The target is dTDP-4-amino-4,6-dideoxy-D-galactose acyltransferase from Enterobacteriaceae.

Target sequence: MNNVSDSGAVVAQETDIPALRQLASAAFAQSRFRAPWYAPDASGRFYAQWIENAVRGTFDHQCLILRAASGDIRGYVSLRELNATDARIGLLAGRGAGAELMQTALNWAYARGKTTLRWRPRWATPPRLNDTYKVVRM

Starting antibody Fv, numbered sequentially along each chain: VH: EVQLVESGGGLVQPGGSLRLSCAASGFTIELAIIHWVRQAPGKGLEWVAATDVLFGEETYADSVKGRFTISADTSKNTAYLQMNSLRAEDTAVYYCARIDHLGNGYLDYWGQGTLVTVSS VL: DIQMTQSPSSLSASVGDRVTITCRASQSIRYFLAWYQQKPGKAPKLLIYSASNLQSGVPSRFSGSRSGTDFTLTISSLQPEDFATYYCQQNYVGSTFGQGTKVEIK

Here is the predicted structure of the unmutated complex.
Amino acid sequence: MNNVSDSGAVVAQETDIPALRQLASAAFAQSRFRAPWYAPDASGRFYAQWIENAVRGTFDHQCLILRAASGDIRGYVSLRELNATDARIGLLAGRGAGAELMQTALNWAYARGKTTLRWRPRWATPPRLNDTYKVVRM
Amino acid sequence: EVQLVESGGGLVQPGGSLRLSCAASGFTIELAIIHWVRQAPGKGLEWVAATDVLFGEETYADSVKGRFTISADTSKNTAYLQMNSLRAEDTAVYYCARIDHLGNGYLDYWGQGTLVTVSS
Amino acid sequence: DIQMTQSPSSLSASVGDRVTITCRASQSIRYFLAWYQQKPGKAPKLLIYSASNLQSGVPSRFSGSRSGTDFTLTISSLQPEDFATYYCQQNYVGSTFGQGTKVEIK
């Protein structure tokens, strides 16, 4: 697939951060955040901070979002370049939006000259997304 | 209190092997990226390798690819650097340091370092 | 591979002086740059992250700035505890340290 812009995704803006933080904190139920090392809300804070950093480009390089007609965010994906050939998906979530978000990520990586996109969904997958590690050759 | 403690350094002949350990406390390595950074005597810092356990990603400097392997054992909260085919230029103090996925994205805590000397 | 060229390699300064250290990236690294301080026999300590943000516990006399691919660490009024070696690091793609700047007492 060589078409860079077919997904309809847009770059998240700083005004999207409160909504994205809320969505990310609610979406990923991980038991890795256990006492005594972490407070009970650590999972939510972890993912909220991750997606905020992605919007600001301070850890993941960029966050892209899909909007519903209402303007509400219906899906998001964060991305970073790893090296000259590889990019990776950080967080990817969106009910019923998995294929669109994956295509968004592939287009993003292709535009940056990458031949490989890495994704580890098992720990962060919404119920409708693949729970297997994927390496996508492009 | 966040702490990182390196161990396993020592004197080894060229071609030999050593395994360094980086024992972490005060945080889980499952939510961190553990880096190895070395410093040859009187020289600057050189990044060596990193393991991001959350993403299953291991990366290496070109100077050590194929000879060094970074790994983690989450049950022991410890990262390792297996160093094979050691050369004189690998002589350095080896630091482990972390990037906290909940933090600012930079190496905010470092261990004390462990000395590796590769000499006949 | 992204190279970081740090200058000067060393400098001598007096307590109270304003000190400026620079790093230049070989390509855009956006704001993915940190500054570290290292004293003899000690591990490095993070001072500045994301080019200009002061790490918790670091005195406000330290500051960082960016102009394109040029990054600057400034110490506004050098103190006795600031005599050390300073390193920049990019972590945009891979990780690369500058070669360091030793700040010595005059």
């Amino acid at each position: 697939m060589n078409n860079v812009s077919d997904s309809g995704a847009v770059v998240a803006q700083e005004t999207d951060i409160p909504a994205l933080r809320q969505l990310a904190s609610a979406a990923f139920a991980q038991s890795r955040f256990r006492a005594p090392w972490y407070a009970p809300d650590a999972s939510g804070r972890f993912y909220a901070q991750w997606i905020e950093n992605a919007v600001r480009g301070t850890f993941d390089h960029q966050c892209l979002i899909l909007r519903a007609a209402s303007g509400d965010i219906r899906g998001y994906v964060s991305l970073r370049e790893l090296n000259a050939t590889d990019a990776r998906i950080g967080l990817l979530a969106g009910r019923g939006a998995g294929a669109e978000l994956m295509q968004t990520a592939l287009n993003w990586a292709y535009a940056r000259g990458k031949t490989t996109l890495r994704w580890r969904p098992r720990w962060a997958t919404p119920p409708r997304l693949n729970d297997t590690y994927k390496v996508v050759r492009m | 209190e966040v702490q990182l403690v390196e161990s396993g350094g020592g004197l080894v002949q060229p071609g030999g092997s050593l395994r360094l350990s980086c024992a972490a406390s005060g945080f889980t390595i499952e939510l961190a990226i553990i880096h190895w950074v070395r410093q040859a005597p009187g020289k600057g810092l050189e990044w060596v390798a990193a393991t991001d356990v959350l993403f299953g990603e291991e990366t290496y400097a070109d100077s050590v690819k194929g000879r060094f392997t970074i790994s983690a054992d989450t049950s022991k909260n410890t990262a390792y650097l297996q160093m094979n085919s050691l050369r004189a230029e690998d002589t350095a103090v080896y630091y482990c340091a972390r990037i906290d996925h909940l933090g600012n994205g930079y190496l905010d805590y470092w261990g004390q370092g462990t000395l590796v000397t590769v000499s006949s | 591979d992204i190279q970081m060229t740090q200058s000067p390699s060393s400098l001598s300064a007096s307590v109270g002086d304003r000190v400026t250290i620079t790093c230049r990236a070989s390509q855009s690294i956006r704001y993915f740059l940190a500054w570290y301080q290292q004293k003899p026999g000690k591990a490095p300590k993070l001072l500045i992250y994301s080019a200009s943000n002061l790490q918790s516990g670091v005195p406000s006399r330290f500051s960082g700035s960016r102009s394109g691919t040029d990054f600057t660490l400034t110490i506004s009024s050098l103190q006795p505890e600031d005599f050390a070696t300073y390193y920049c690091q990019q972590n945009y793609v891979g990780s690369t340290f500058g070669q360091g700047t030793k700040v010595e007492i005059k």

Every structure here is computed, and every binding outcome is inferred from those structures rather than measured.

## Trial 1: VL Y92L

Can leucine stand in for tyrosine in CDR-L3?

Prediction: VL Y92L severely impairs binding. In the starting design, VL Tyr92 lies against target His61, and its backbone hydrogen-bonds to His61 and Arg80. The leucine variant has no reliable pose, so any role for the lost ring is tentative. The starting design remains the template, the best design so far.

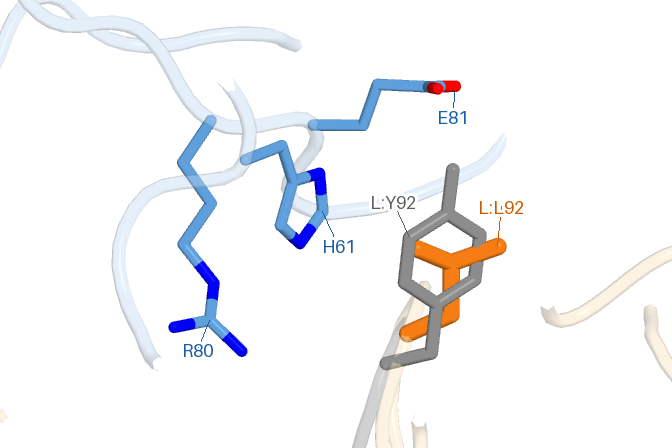
VL Y92L near target His61, Arg80 and Glu81, with the old side chain gray, the new one orange and target residues blue. Here and below, any dashes link polar atoms that lie close in one sampled model; only those that persist from model to model count as bonds in the text.

## Trial 2: VL R30G

What happens when an arginine in CDR-L1 becomes glycine?

Prediction: The model makes VL R30G less likely to bind. The VL Arg30 side chain hydrogen-bonds to the backbone of target His61, which glycine has no side chain to do. That may explain the loss, although the variant cannot be placed with confidence. The swap is dropped.

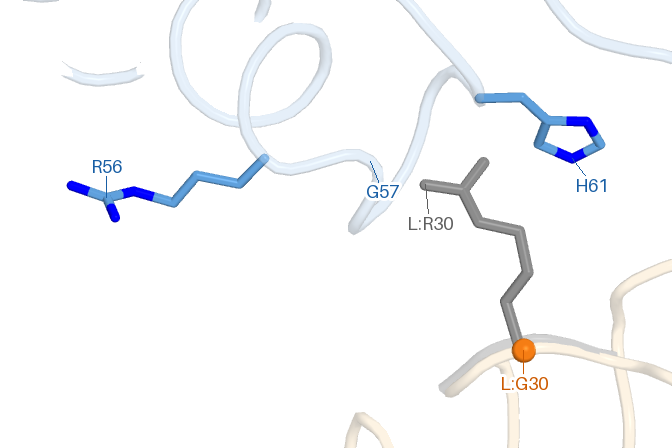
VL R30G, laid onto the template's pose, near target Arg56, Gly57 and His61.

## Trial 3: VH F55M

How does a flexible methionine compare with phenylalanine in CDR-H2?

Prediction: VH F55M improves binding. VH Phe55 rests against target Trp50, Arg88 and Gly90. Methionine keeps the first two and exchanges Gly90 for Arg122, while neighboring VH Leu54 gains a backbone hydrogen bond to Arg122. A pliable hydrophobic chain may let the loop settle better than a rigid ring does. This variant becomes the template.

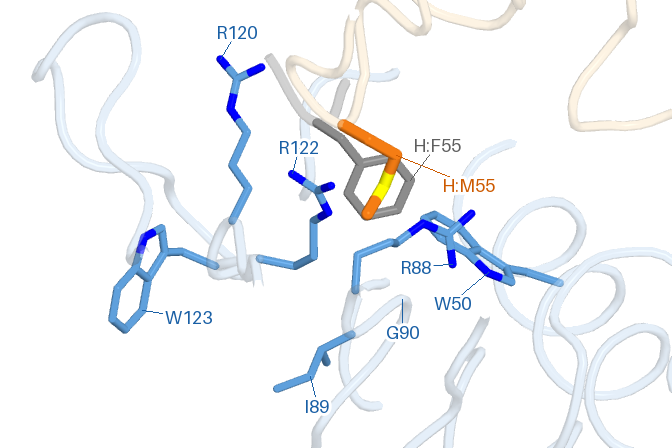
VH F55M among target Trp50, Arg88, Gly90 and Arg122.

## Trial 4: VL R30Q

Can glutamine, polar but uncharged, take arginine's place in CDR-L1?

Prediction: VL R30Q is highly damaging and is discarded. Glutamine can donate hydrogen bonds, but no dependable pose emerges to show whether it reaches the target His61 backbone as VL Arg30 does. Together with the glycine result, this suggests that arginine's length or charge matters.

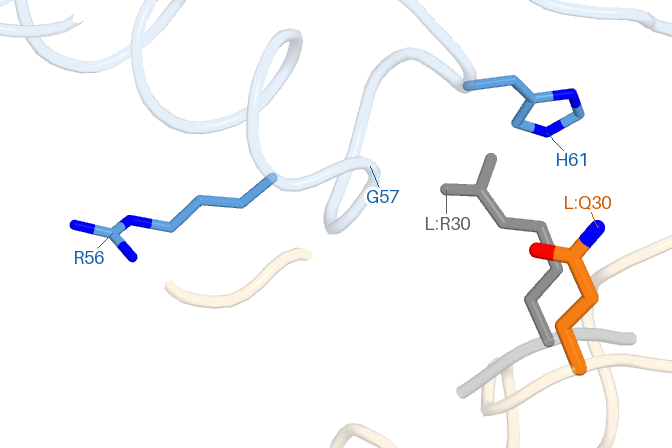
VL R30Q, overlaid on the template's pose, beside target Arg56, Gly57 and His61.

## Trial 5: VH V53P + H101R

What follows from proline in CDR-H2 together with arginine in CDR-H3?

Prediction: VH V53P + H101R is advantageous. VH Val53 makes a backbone hydrogen bond to target Arg120, which proline only grazes. VH His101 sits against target Phe46 and Phe59, whereas arginine lies against Trp50 and Phe59 and hydrogen-bonds through its backbone to Asn53. Next door, VH Leu102 gains contact with target Gln49 and Trp50.

CDR-H3 seems to engage the target's helix more fully, though this trial cannot divide the credit between the swaps. Both enter the template.

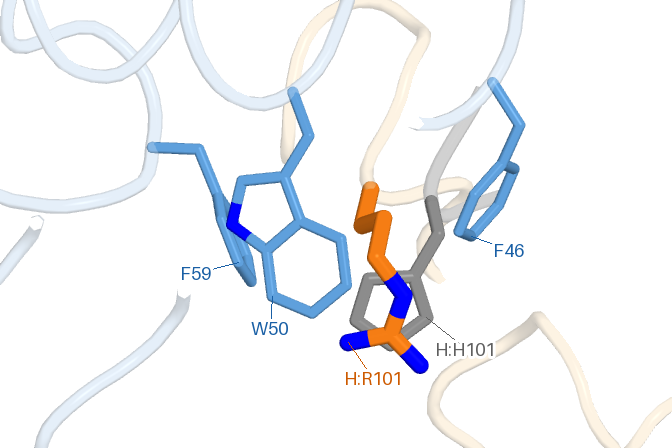
VH H101R with target Phe46, Trp50 and Phe59.

## Trial 6: VH R101L

Would leucine suit this CDR-H3 position as well as arginine?

Prediction: With VH R101L, the design is less likely to bind. Leucine returns to target Phe46 and Phe59, giving up Trp50 and the backbone bond to Asn53. VH Leu102 also loses target Gln49 and Trp50. Hydrophobicity alone appears insufficient among these rings, which arginine's long chain and flat charged tip may fit better. Arginine stays.

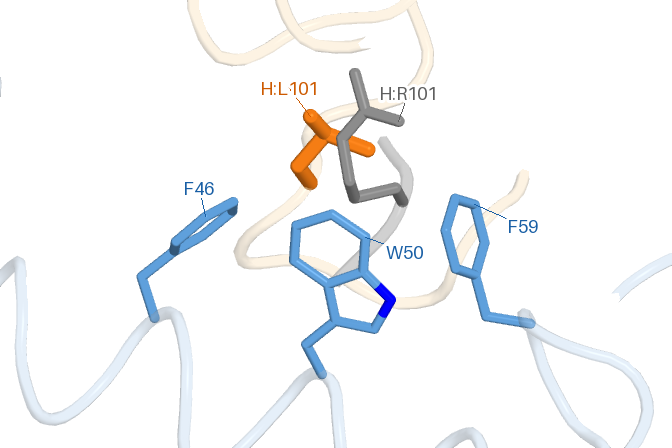
VH R101L beside target Phe46, Trp50 and Phe59.

## Trial 7: VH D52E

Does lengthening an acidic side chain in CDR-H2 matter?

Prediction: VH D52E is tolerated, with binding about unchanged. VH Asp52 has no lasting target contact, while the longer glutamate forms a salt bridge with target Arg88. Meanwhile VH Arg101 loses its backbone bond to target Asn53, so gain and loss may cancel. The template keeps aspartate.

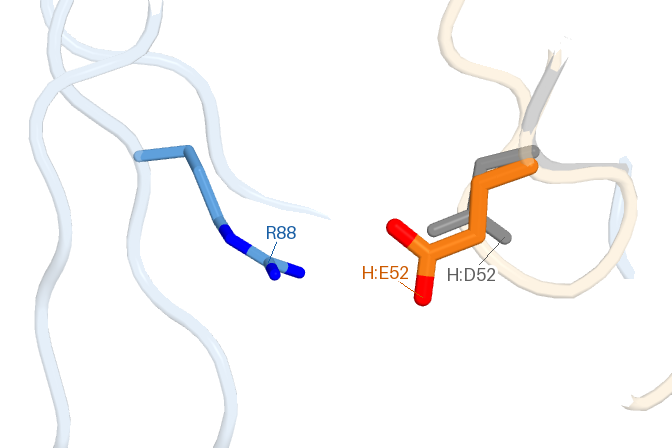
VH D52E and target Arg88.

## Trial 8: VL Y31W + F32G

What if one CDR-L1 ring grows while its neighbor is removed?

Prediction: VL Y31W + F32G impairs binding. VL Tyr31 touches target Gly57 and hydrogen-bonds to the backbone of Arg56 and Gly57, while VL Phe32 covers Gly57, Thr58 and His61. Neither replacement holds a steady contact, plausibly because tryptophan lacks the hydroxyl and glycine the ring.

VH Leu102 also loses target Trp50, and VL Gly94 loses its backbone bond with target Leu82. Either swap could be responsible, and neither is kept.

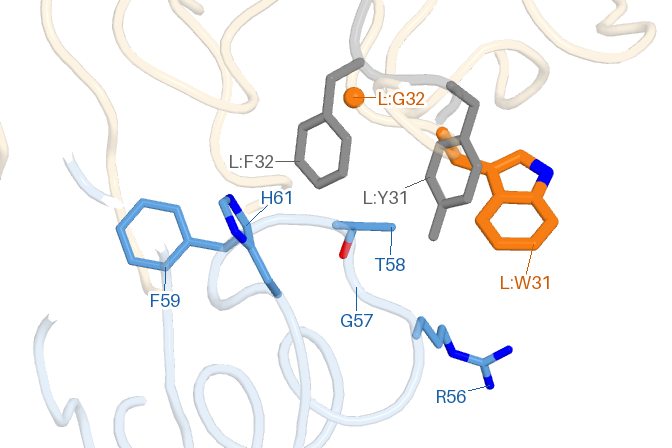
VL Y31W + F32G near target Arg56, Gly57, Thr58 and His61.

## Trial 9: VH E58S + VL Y92S

How does the design fare with a new serine in each chain?

Prediction: By the model, VH E58S + VL Y92S is far less likely to bind. VH Glu58 only brushes target Arg118, and serine there has no stable contact. VL Ser92 merely skims target His61 and Glu81, without tyrosine's packing or either backbone bond. VH Ile99 gains target Phe59, and VH Leu102 loses Trp50.

The VL swap is the likelier cause, given the first trial, but it is not isolated here. The template stands.

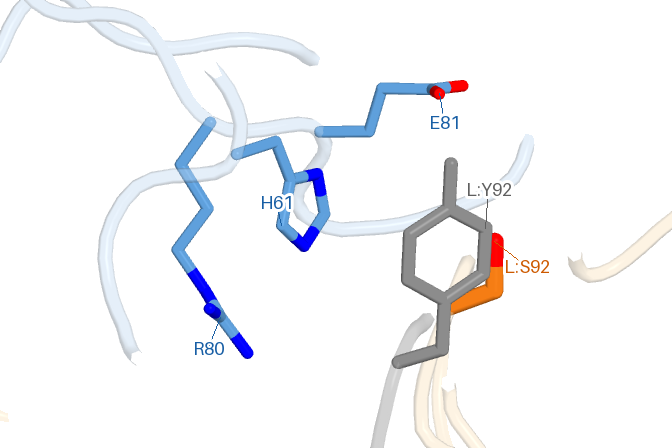
VL Y92S with target His61, Arg80 and Glu81.

## Trial 10: VH R101K + VL N91Q

Are two conservative swaps, one in each third CDR, interchangeable with the originals?

Prediction: VH R101K + VL N91Q is damaging. Lysine keeps the charge but behaves like leucine, contacting target Phe46 and Phe59 without Trp50 or Asn53. VH Leu102 again loses target Gln49 and Trp50. VL Asn91 hydrogen-bonds through its backbone to target Arg80, which glutamine hardly reaches, and the bond between VL Gly94 and target Leu82 disappears.

VH Thr28 gains packing and a backbone bond with target Tyr38, apparently too little to compensate. Both swaps are set aside, their separate costs unknown.

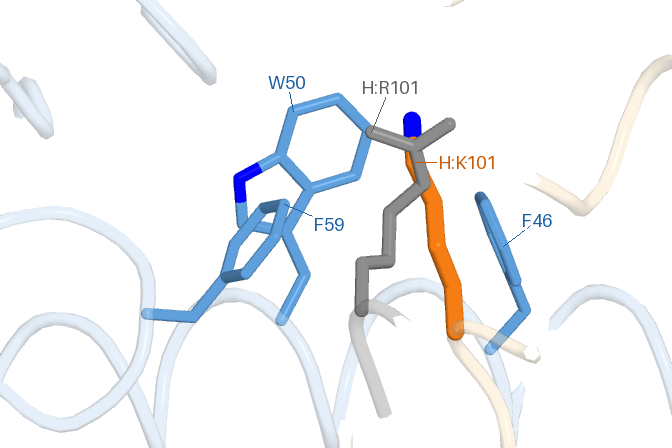
VH R101K next to target Phe46, Trp50 and Phe59.

## Trial 11: VH L54I

Does moving a side-chain branch in CDR-H2 make a difference?

Prediction: VH L54I leaves binding much the same. Isoleucine retains leucine's contacts with target Phe46 and Trp50, adding Arg32 and backbone bonds to Arg120 and Arg122, while VH Leu102 loses Trp50. Either hydrophobic shape seems to fit, and the extra contacts bring no evident benefit. Leucine remains.

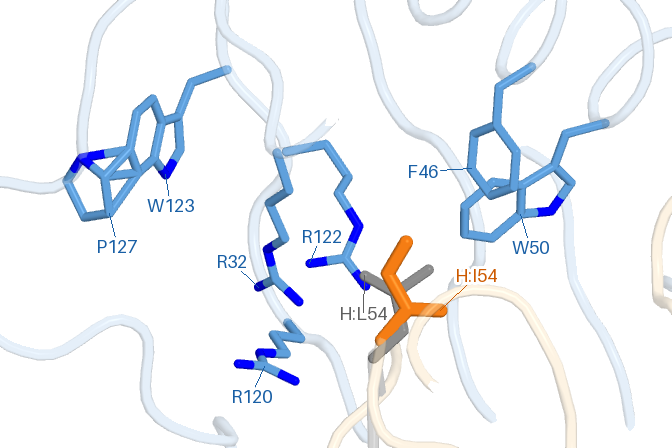
VH L54I among target Arg32, Phe46, Trp50, Arg120 and Arg122.

## Trial 12: VH G105A + VL Y92F

What comes of adding a methyl group in CDR-H3 and removing a hydroxyl in CDR-L3?

Prediction: VH G105A + VL Y92F improves binding. VH Gly105 has no persistent target contact, but alanine meets target Phe59. VL Phe92 preserves tyrosine's packing against target His61 and its backbone bonds to His61 and Arg80, so the hydroxyl looks dispensable. VH Leu102 loses target Trp50.

The added hydrophobic contact is a plausible source of the gain, although neither swap is tested alone. Both join the template.

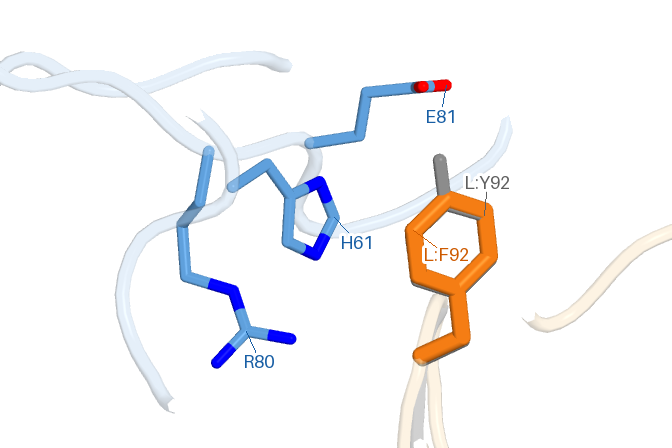
VL Y92F beside target His61, Arg80 and Glu81.

## Trial 13: VL F92L + G94S

How does CDR-L3 respond to leucine paired with a nearby serine?

Prediction: VL F92L + G94S sharply impairs binding. Leucine still touches target His61 but loses both backbone bonds, and VL Asn91 loses its bond to target Arg80. Serine retains glycine's backbone bond with target Leu82, and VL Val93 gains contact there.

The ring may position the loop for hydrogen bonding, though serine could share the blame. Neither swap is adopted.

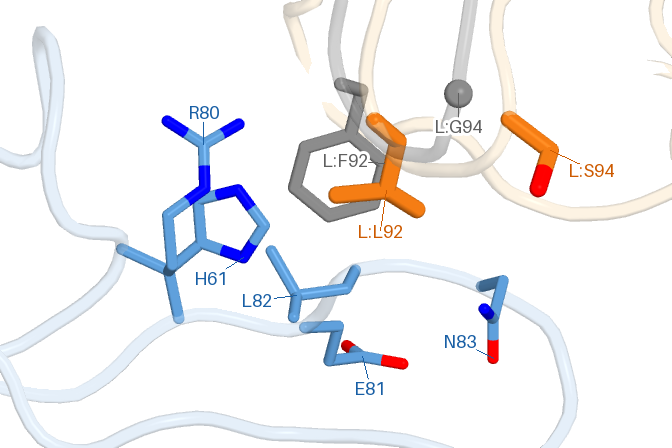
VL F92L + G94S along target His61, Arg80, Glu81 and Leu82.

## Trial 14: VL F92P + G94E

What about proline and glutamate at the same two positions?

Prediction: The model finds VL F92P + G94E much less likely to bind. Proline only grazes target His61, Glu81 and Leu82, and glutamate has just glancing contact with Leu82 and Asn83. The backbone bonds at both positions vanish, and VL Phe32 loses target Thr58.

Proline lacks a backbone NH, and glutamate allows fewer backbone shapes than glycine, so either could spoil the fit against the target's strand. The template is unchanged.

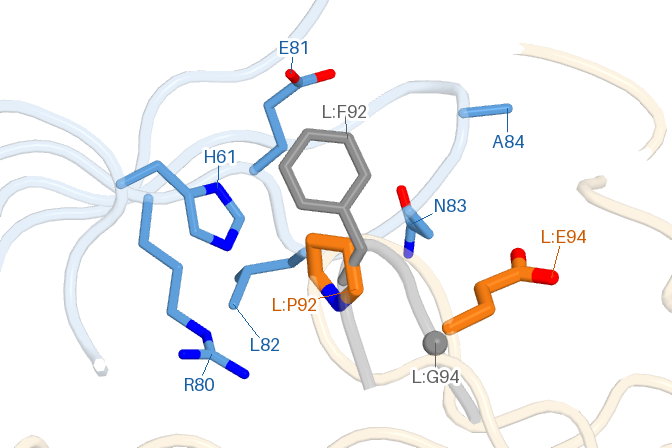
VL F92P + G94E near target His61, Arg80, Glu81, Leu82 and Asn83.

## Trial 15: VL F92M

Can methionine substitute for phenylalanine in CDR-L3?

Prediction: VL F92M is damaging. Methionine preserves the backbone bonds to target His61 and Arg80 but no longer packs against His61. This suggests the ring contributes a contact of its own, beyond any role in positioning the backbone. Phenylalanine stays.

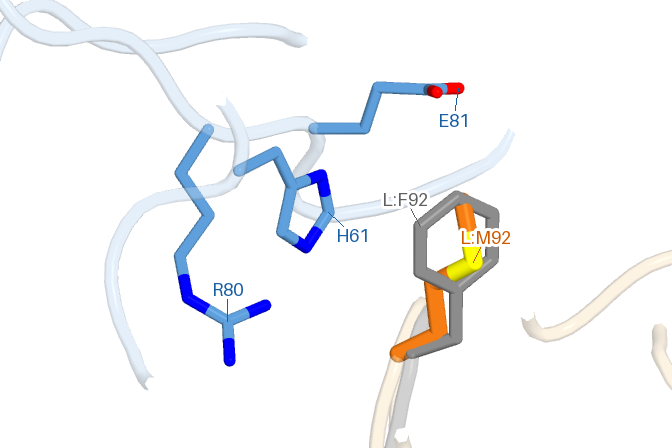
VL F92M with target His61, Arg80 and Glu81.

## Trial 16: VL I29V

What is the effect of trimming one carbon from a CDR-L1 isoleucine?

Prediction: VL I29V is tolerated, with no clear change in binding. Neither residue steadily touches the target, which probably explains the indifference. Elsewhere, VH Leu102 regains target Trp50, VH Arg101 loses a contact with Phe46, and VL Phe92 loses its bond to Arg80. The swap is not carried forward.

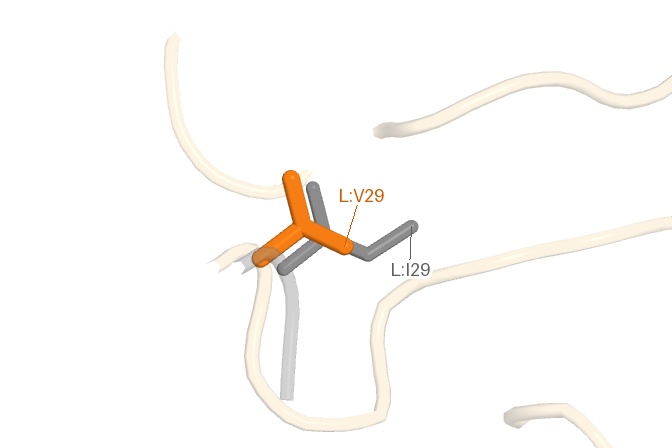
VL I29V, with no target residue close enough to draw.

## Trial 17: VH L54I

How does isoleucine in CDR-H2 fare on the present template?

Prediction: VH L54I is again about neutral for binding. Here leucine contacts target Arg32, Phe46 and Trp50, with backbone bonds to Arg120 and Arg122. Isoleucine keeps the bonds but packs only against Trp50. The same swap adds contacts in one setting and sheds them in another with similar outcomes, so small contact shifts deserve caution. The template retains leucine.

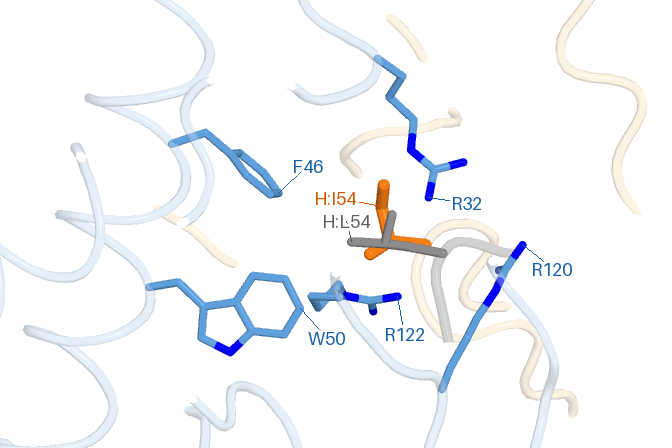
VH L54I beside target Arg32, Phe46, Trp50, Arg120 and Arg122.

## What the target wants

The best design carries VH V53P + F55M + H101R + G105A and VL Y92F. It is predicted to bind far better than the start, with moderate confidence in its modelled interface.

Final sequence: VH: EVQLVESGGGLVQPGGSLRLSCAASGFTIELAIIHWVRQAPGKGLEWVAATDPLMGEETYADSVKGRFTISADTSKNTAYLQMNSLRAEDTAVYYCARIDRLGNAYLDYWGQGTLVTVSS VL: DIQMTQSPSSLSASVGDRVTITCRASQSIRYFLAWYQQKPGKAPKLLIYSASNLQSGVPSRFSGSRSGTDFTLTISSLQPEDFATYYCQQNFVGSTFGQGTKVEIK

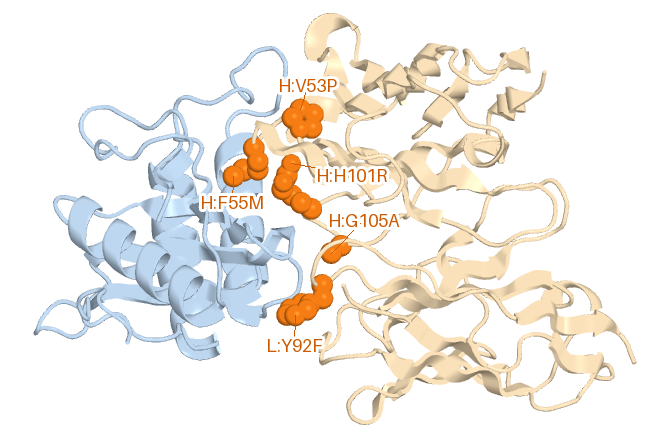
The whole final complex, with the target pale blue, the binder pale orange and side chains that differ from the start as orange spheres.

On VL, the predictions favor an aromatic ring at 92 against target His61, and arginine at 30 reaching the His61 backbone. They favor leaving VL Asn91 and Gly94 in place, with backbone bonds to target Arg80 and Leu82, and keeping VL Tyr31 and Phe32 near the target's Gly57 loop. Those four positions are tested only in pairs of swaps.

On VH, the predictions favor covering target Phe46, Trp50 and Phe59. Methionine suits 55, leucine or isoleucine suits 54, and arginine suits 101 despite lying near the like charge of target Arg88. VH Pro53 and Ala105 belong to favorable pairs, with alanine touching target Phe59. The unaltered VH Leu31, Ile33 and Leu102 add hydrophobic contact, while VH Glu30 and Glu57 form salt bridges with target Arg32 and Arg88.

A further acid reaching target Arg88 offers no predicted gain. The predictions argue against leucine and probably lysine at VH 101, glycine or glutamine at VL 30, and, most consistently, a non-aromatic side chain at VL 92.